The target was ribosome-binding factor A from the Parcubacteria group: MSHNAERLASFLGREVTEFLLRHAVMPEGAFFSVSRVLLDNALDKAQVFILIFPDKLAHESFTEIKHSEREVRKYIASRLKRHKIPHIKFVLDTTQTKQVRLEKLLENIENN

The starting design was a 70-residue minibinder: NLSDEEKREILKNLSESGIAQIKYALSKGKTELAKIAVAIFGEAVDIVAEEIGDEELAKKIKKKLRKLLQ

Co-folded model of the target and the binder:
């Protein structure tokens, strides 16, 4: 990725995180992270990868996040000084190695 | 297959997401949720840092997360 693409990807990751924290209606006990932002060469489309913990809440949480794509783009447009704002596509990050130990930890915290 | 550089970017993003979520929980008076987030994001950071063999980076990030509870 070019410098410009890297700076934009970092900006998008932070702004998406802030928006989702304040506006996404997620099930109780769900946590998320933006793990990667991949931009196309024209900077017209951004894939925003979301890790969700625990796995049992991932589908429900991701459905809520996915529904916010247009509102997230509007939020980003209000904060970004560019004439062209990337379209946002959320992608669920299903990396297996990150979920096993986390699932056990969350299970213990739930006390059942 | 992600490269070590890509995994380092994921660690940075996990750190930033964890900080944001812990601060948000604390801003709502949800101290127990913030403590859970410190534990969860700490474990996530450990998992990725082990994959690149950088235990010191994980310790630094986890220390930063824990300090938010002070």

The site comprised the target's strand residues Phe31 to Arg36 and Phe53, with neighbouring helical residues including Thr17, Leu21 and Arg22. The binder's first helix ran along target residues 32 to 36, while its second lay over target Phe31 and Phe53 and reached toward the target's C-terminal end. All structures and binding effects described here were computed, not measured.

## Variant 1: positions 16 and 43

The thing to know about glutamate 16 to proline with glutamate 43 to arginine is that the pair greatly weakened predicted binding. The binder could no longer be placed reliably. Glu16 had only grazed target Arg14, whereas Glu43 had formed a salt bridge with target Arg101. Proline may have disrupted the first helix, and arginine may have repelled the former partner.

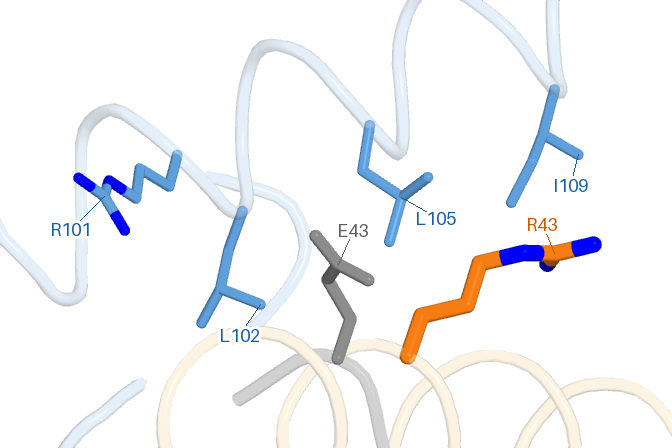
Glutamate 43 to arginine, old side chain gray and new orange, with target Arg101, Leu102, Leu105 and Ile109 in blue. Dashes in these pictures mark polar contacts in a single prediction; a bond that most other predictions lack is treated as absent in the text.

## Variant 2: positions 39 and 46

Given alanine 39 to glutamate and aspartate 46 to proline, binding was expected to be much diminished. Their faint contacts with target Leu105 and Arg101 vanished, and binder Ser17 exchanged its hydrogen bonds to target Ser33 and Val34 for one to Phe32. Proline plausibly distorted the second helix, though its effect was not isolated.

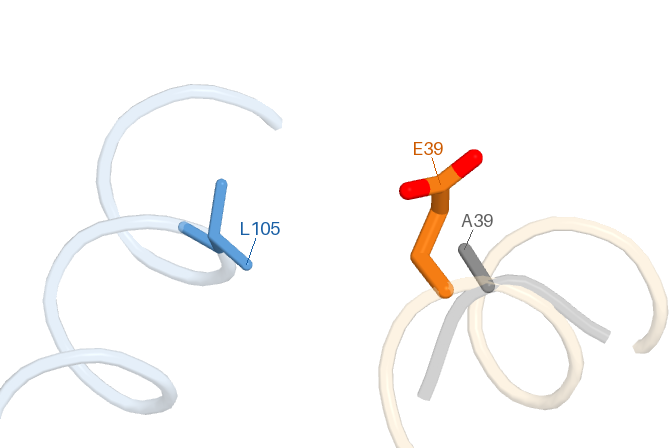
Alanine 39 to glutamate beside target Leu105.

## Variant 3: position 24

Binding-wise, the tyrosine 24 to phenylalanine variant was predicted to be essentially unchanged, and the starting design remained the incumbent. The ring still rested on target Leu21 but no longer on Arg22, suggesting that the hydroxyl contributed little.

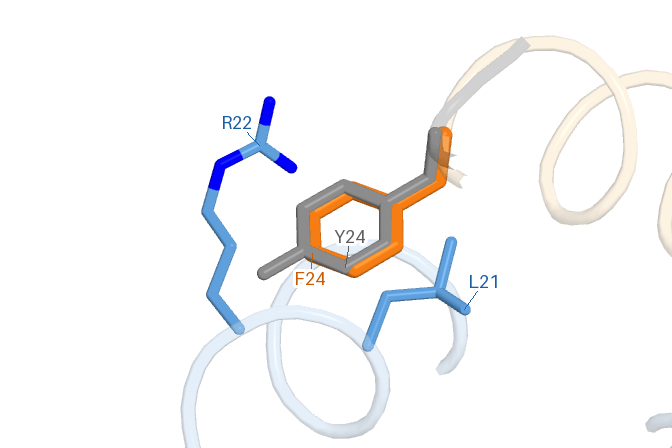
Tyrosine 24 to phenylalanine with target Leu21 and Arg22.

## Variant 4: positions 40 and 51

There was reason to expect weaker binding from isoleucine 40 to phenylalanine with glutamate 51 to aspartate. Phe40 kept contact with target Phe31, Phe53 and Leu106 but lost Leu105. New salt bridges, from Asp51 to target Lys98 and Lys30 to target Glu28, did not rescue the variant. The larger ring may have fitted this hydrophobic patch less well.

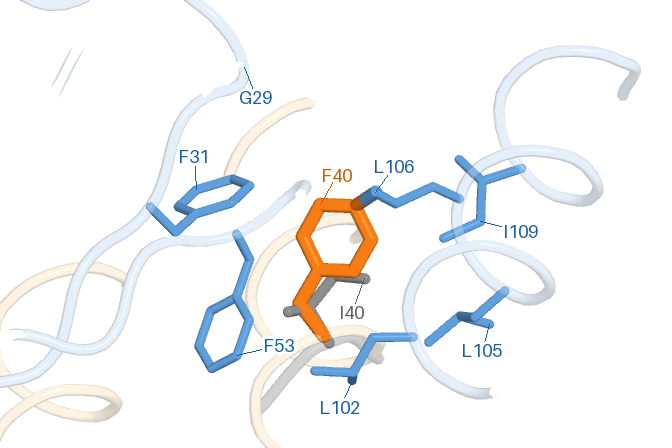
Isoleucine 40 to phenylalanine among target residues including Phe31, Phe53, Leu105 and Leu106.

## Variant 5: positions 21 and 36

The variant combining glutamine 21 to histidine and isoleucine 36 to glutamine was predicted to bind more tightly, and became the incumbent. His21 preserved the packing against target Leu21 and Phe32 and the hydrogen bond to the Phe32 backbone, while adding contact with Phe31. Gln36 stayed on target Phe31 but lost Ile109. Histidine's flat, polar ring may suit a spot where aromatic side chains adjoin exposed backbone, but either substitution could have contributed.

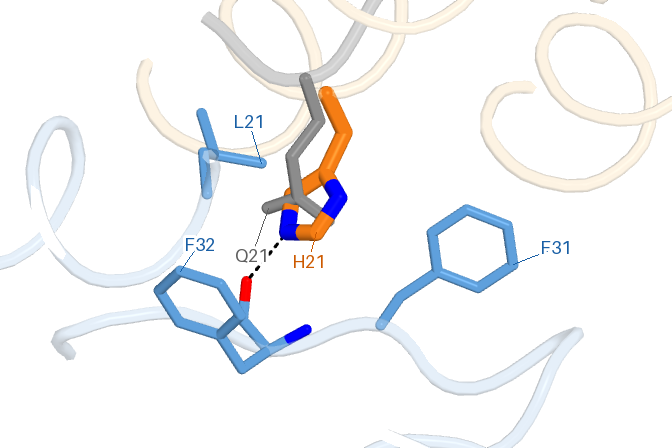
Glutamine 21 to histidine with target Leu21, Phe31 and Phe32.

## Variant 6: position 21

Histidine 21 to asparagine weakened the modelled interaction relative to the new incumbent. Asn21 retained the backbone hydrogen bond and contact with target Phe31, but stopped packing against target Leu21 and Phe32. The shorter side chain apparently filled too little of the space.

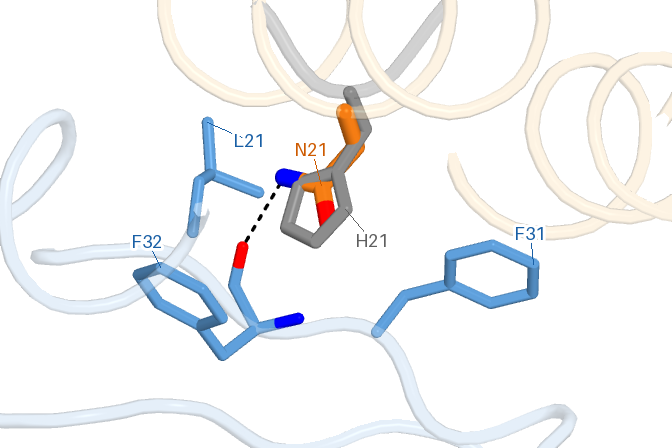
Histidine 21 to asparagine with target Leu21, Phe31 and Phe32.

## Variant 7: position 41

With phenylalanine 41 to tyrosine, expected binding fell sharply. The ring remained against target Phe31 and gained both contact with target Phe53 and a hydrogen bond to the Phe32 backbone. These contacts did not explain the loss; the cost of burying a hydroxyl was one possibility.

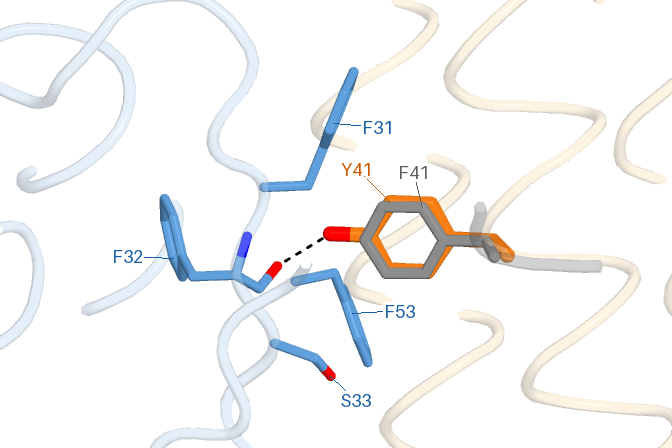
Phenylalanine 41 to tyrosine with target Phe31, Phe32, Ser33 and Phe53.

## Variant 8: positions 20 and 21

In predicted binding, the variant with alanine 20 to serine and histidine 21 to glutamine was impaired. Position 20 still only brushed the target, and Gln21 kept the same partners as histidine. Farther away, Glu6 lost its salt bridge to target Arg36, and Asn13 its packing on target Ser35. The result was consistent with a preference for histidine, though the serine confounded the comparison.

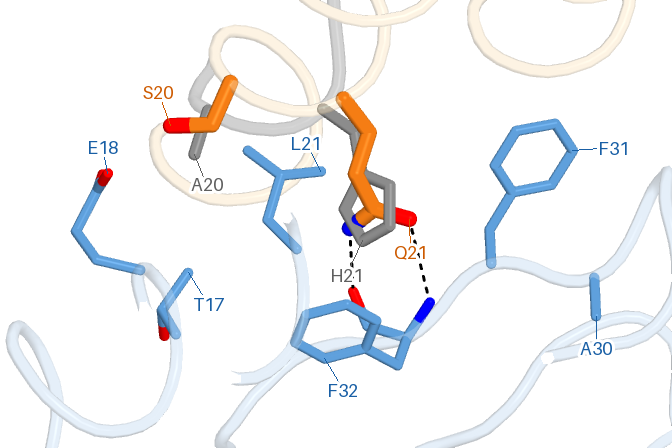
Histidine 21 to glutamine and alanine 20 to serine near target Thr17, Glu18, Leu21, Phe31 and Phe32.

## Variant 9: positions 21 and 51

There was reason to expect far weaker binding from histidine 21 to leucine with glutamate 51 to arginine. No dependable bound arrangement emerged. Glu51 had lacked a consistent target partner, so suspicion fell on leucine, whose side chain cannot hydrogen-bond to the target's Phe32 backbone. An effect of the charge reversal could not be excluded.

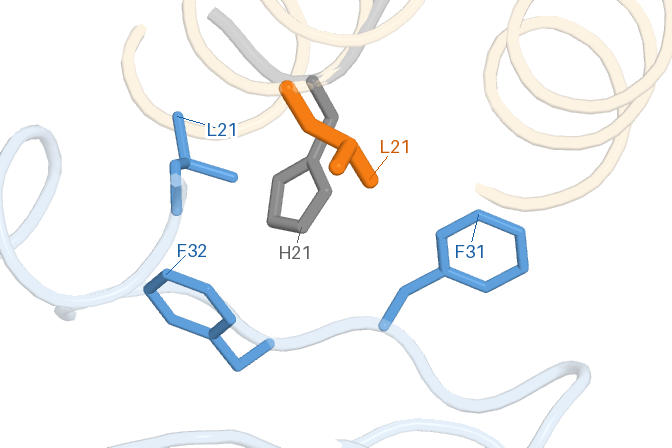
Histidine 21 to leucine with target Leu21, Phe31 and Phe32.

## Variant 10: position 19

The isoleucine 19 to leucine variant was computed to bind about as tightly as the incumbent, and was not kept. Neither side chain engaged the target consistently, which probably explained why this conservative substitution mattered little.

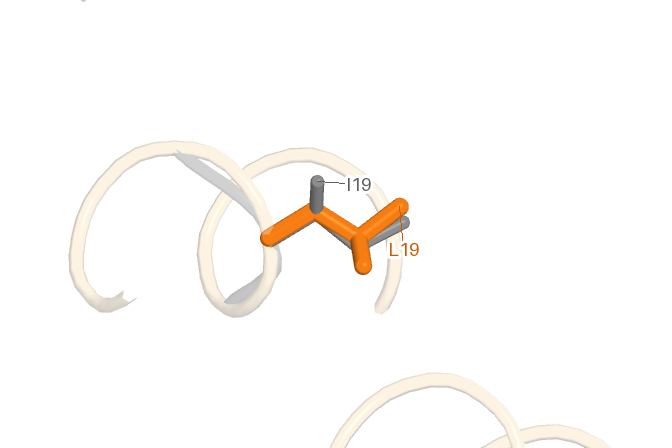
Isoleucine 19 to leucine, with no target residue near enough to draw.

## Variant 11: positions 20 and 36

Alanine 20 to glutamine with glutamine 36 to tyrosine weakened the predicted interaction. Where alanine had scarcely reached the target, Gln20 lay against target Thr17 and hydrogen-bonded to Glu18 and the Arg14 backbone. Tyr36 added target Leu106 and Ile109 to the existing Phe31 contact. The richer interface offered no clear reason for the decline.

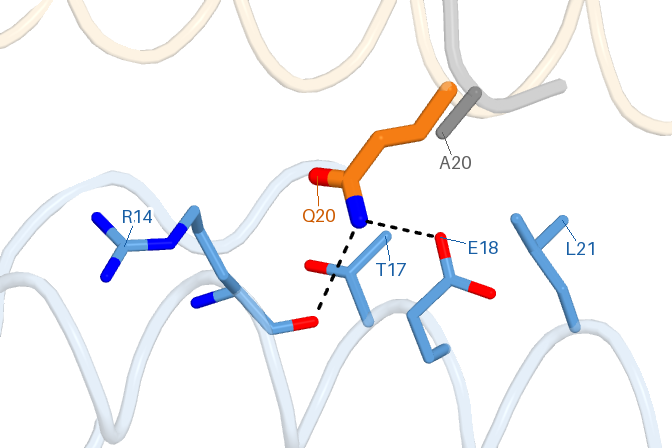
Alanine 20 to glutamine with target Arg14, Thr17, Glu18 and Leu21.

## Variant 12: positions 2 and 44

Given leucine 2 to glutamate and alanine 44 to serine, expected binding was about the same, and the incumbent stood. Loop position 2 remained peripheral, and Ser44 sat against target Phe53 as alanine had. The Glu6 salt bridge and Asn13 packing disappeared, as in variant 8, suggesting that neither was essential.

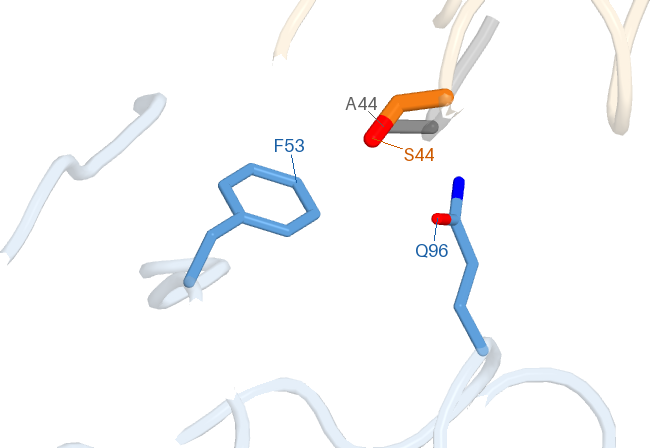
Alanine 44 to serine with target Phe53 and Gln96.

## Variant 13: positions 21 and 24

Binding-wise, histidine 21 to asparagine with tyrosine 24 to aspartate was modelled as impaired. Asn21 again lost its packing against target Leu21 and Phe32. Asp24 touched target Leu21 but formed no salt bridge with Arg22. Asparagine alone had already been unfavorable, so aspartate's share was uncertain.

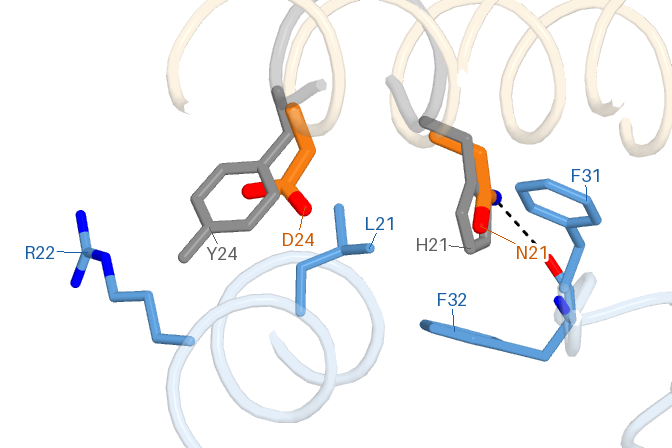
Histidine 21 to asparagine and tyrosine 24 to aspartate with target Leu21, Arg22, Phe31 and Phe32.

## Variant 14: positions 17 and 40

Serine 17 to tyrosine with isoleucine 40 to aspartate was expected to make binding much weaker. Tyr17 gave up the hydrogen bond to target Ser33 and lay against target Gly13, Arg14, Thr17 and Val34. Asp40 put a charge against target Phe31 and Phe53, while binder Leu14 and Ala44 lost their packing on the latter. Both the lost bond and the poorly solvated charge were plausible causes.

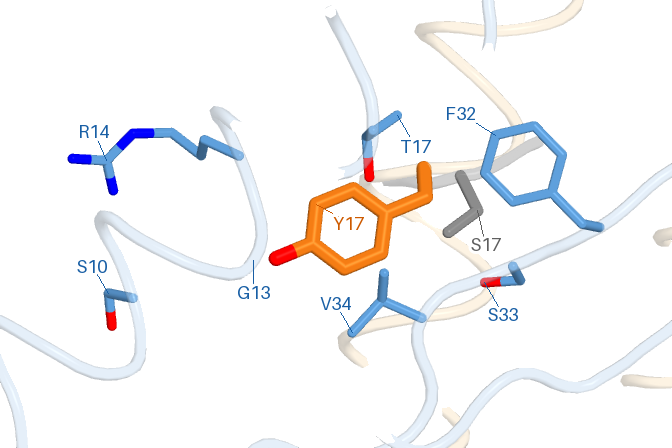
Serine 17 to tyrosine near target Gly13, Arg14, Thr17, Ser33 and Val34.

## Variant 15: position 44

The alanine 44 to leucine variant was predicted to bind less tightly than the incumbent. Leu44 contacted target Phe53, but binder Leu14 and Ile40 no longer did, and a salt bridge from Glu50 to target Arg101 did not compensate. Since serine had been tolerated, leucine's bulk probably crowded its neighbours off the ring.

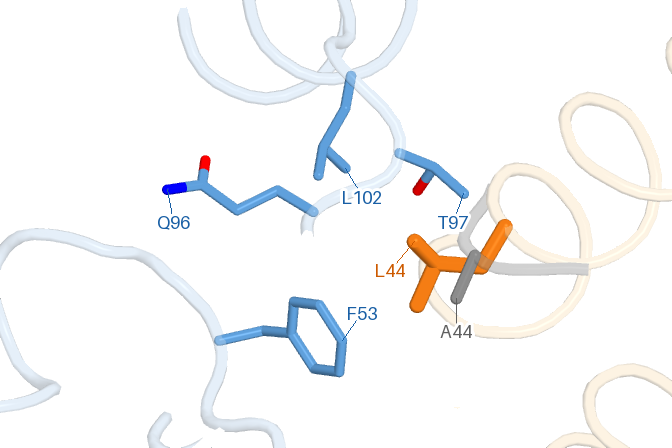
Alanine 44 to leucine with target Phe53, Gln96, Thr97 and Leu102.

## Variant 16: position 17

The thing to know about serine 17 to aspartate is that it strengthened the predicted interaction, giving a new incumbent. Asp17 kept the hydrogen bond to target Ser33 and added others to target Thr17 and the Val34 backbone. Its branched carboxylate seemed suited to accepting bonds from the target's helix and strand at once.

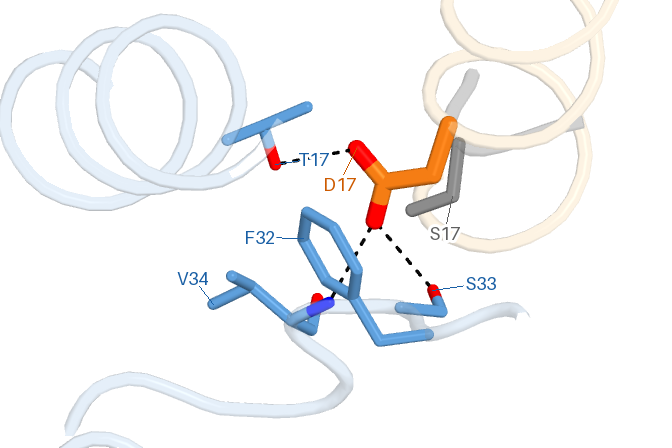
Serine 17 to aspartate with target Thr17, Phe32, Ser33 and Val34.

## Variant 17: position 17

Given aspartate 17 to tyrosine, binding was expected to be greatly diminished. The aspartate's hydrogen bonds gave way to packing against target Gly13, Arg14, Thr17 and Val34. Tyrosine was thus unfavorable even without Asp40, probably because its ring could not reproduce the compact polar network.

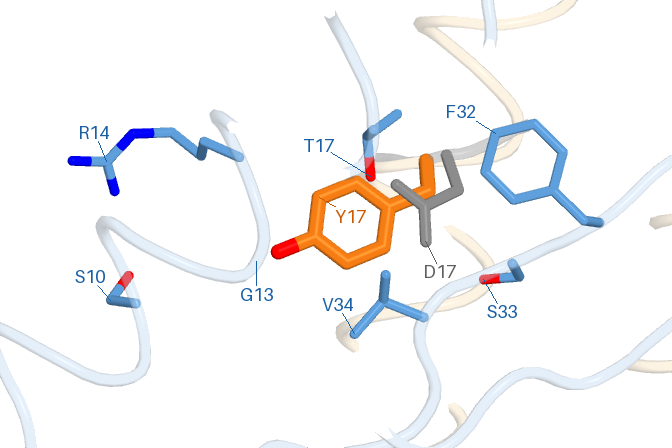
Aspartate 17 to tyrosine near target Gly13, Arg14, Thr17, Ser33 and Val34.

## The final design and the target's preferences

The best design carried serine 17 to aspartate, glutamine 21 to histidine and isoleucine 36 to glutamine. It was predicted to bind far better than the start, with a confidently modelled interface.

Its sequence was: NLSDEEKREILKNLSEDGIAHIKYALSKGKTELAKQAVAIFGEAVDIVAEEIGDEELAKKIKKKLRKLLQ

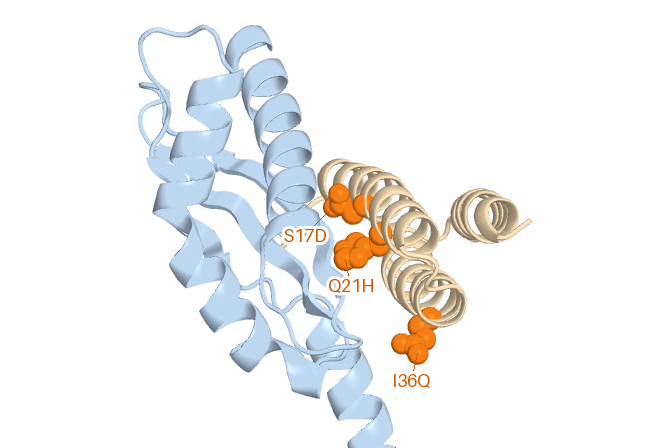
The final complex, target pale blue and binder pale orange, with side chains that differ from the start as orange spheres.

On the first helix, the predictions favored polar side chains that hydrogen-bonded to the target's strand. Position 17 did best with a compact acceptor, aspartate, linking target Thr17, Ser33 and Val34. Position 21 appeared to prefer histidine, which combined a bond to the target's Phe32 backbone with packing on Leu21, Phe31 and Phe32. Either tyrosine or phenylalanine served at 24.

On the second helix, they favored a close, largely nonpolar fit over target Phe31 and Phe53: isoleucine at 40, phenylalanine at 41 and a small residue at 44, with glutamine accommodated at 36.

They disfavored tyrosine at 17 or 41, asparagine at 21 and leucine at 44. Paired substitutions also argued, less certainly, against helical prolines, leucine at 21, and aspartate or phenylalanine at 40. Preserving the central fit served predicted binding better than adding contacts around it.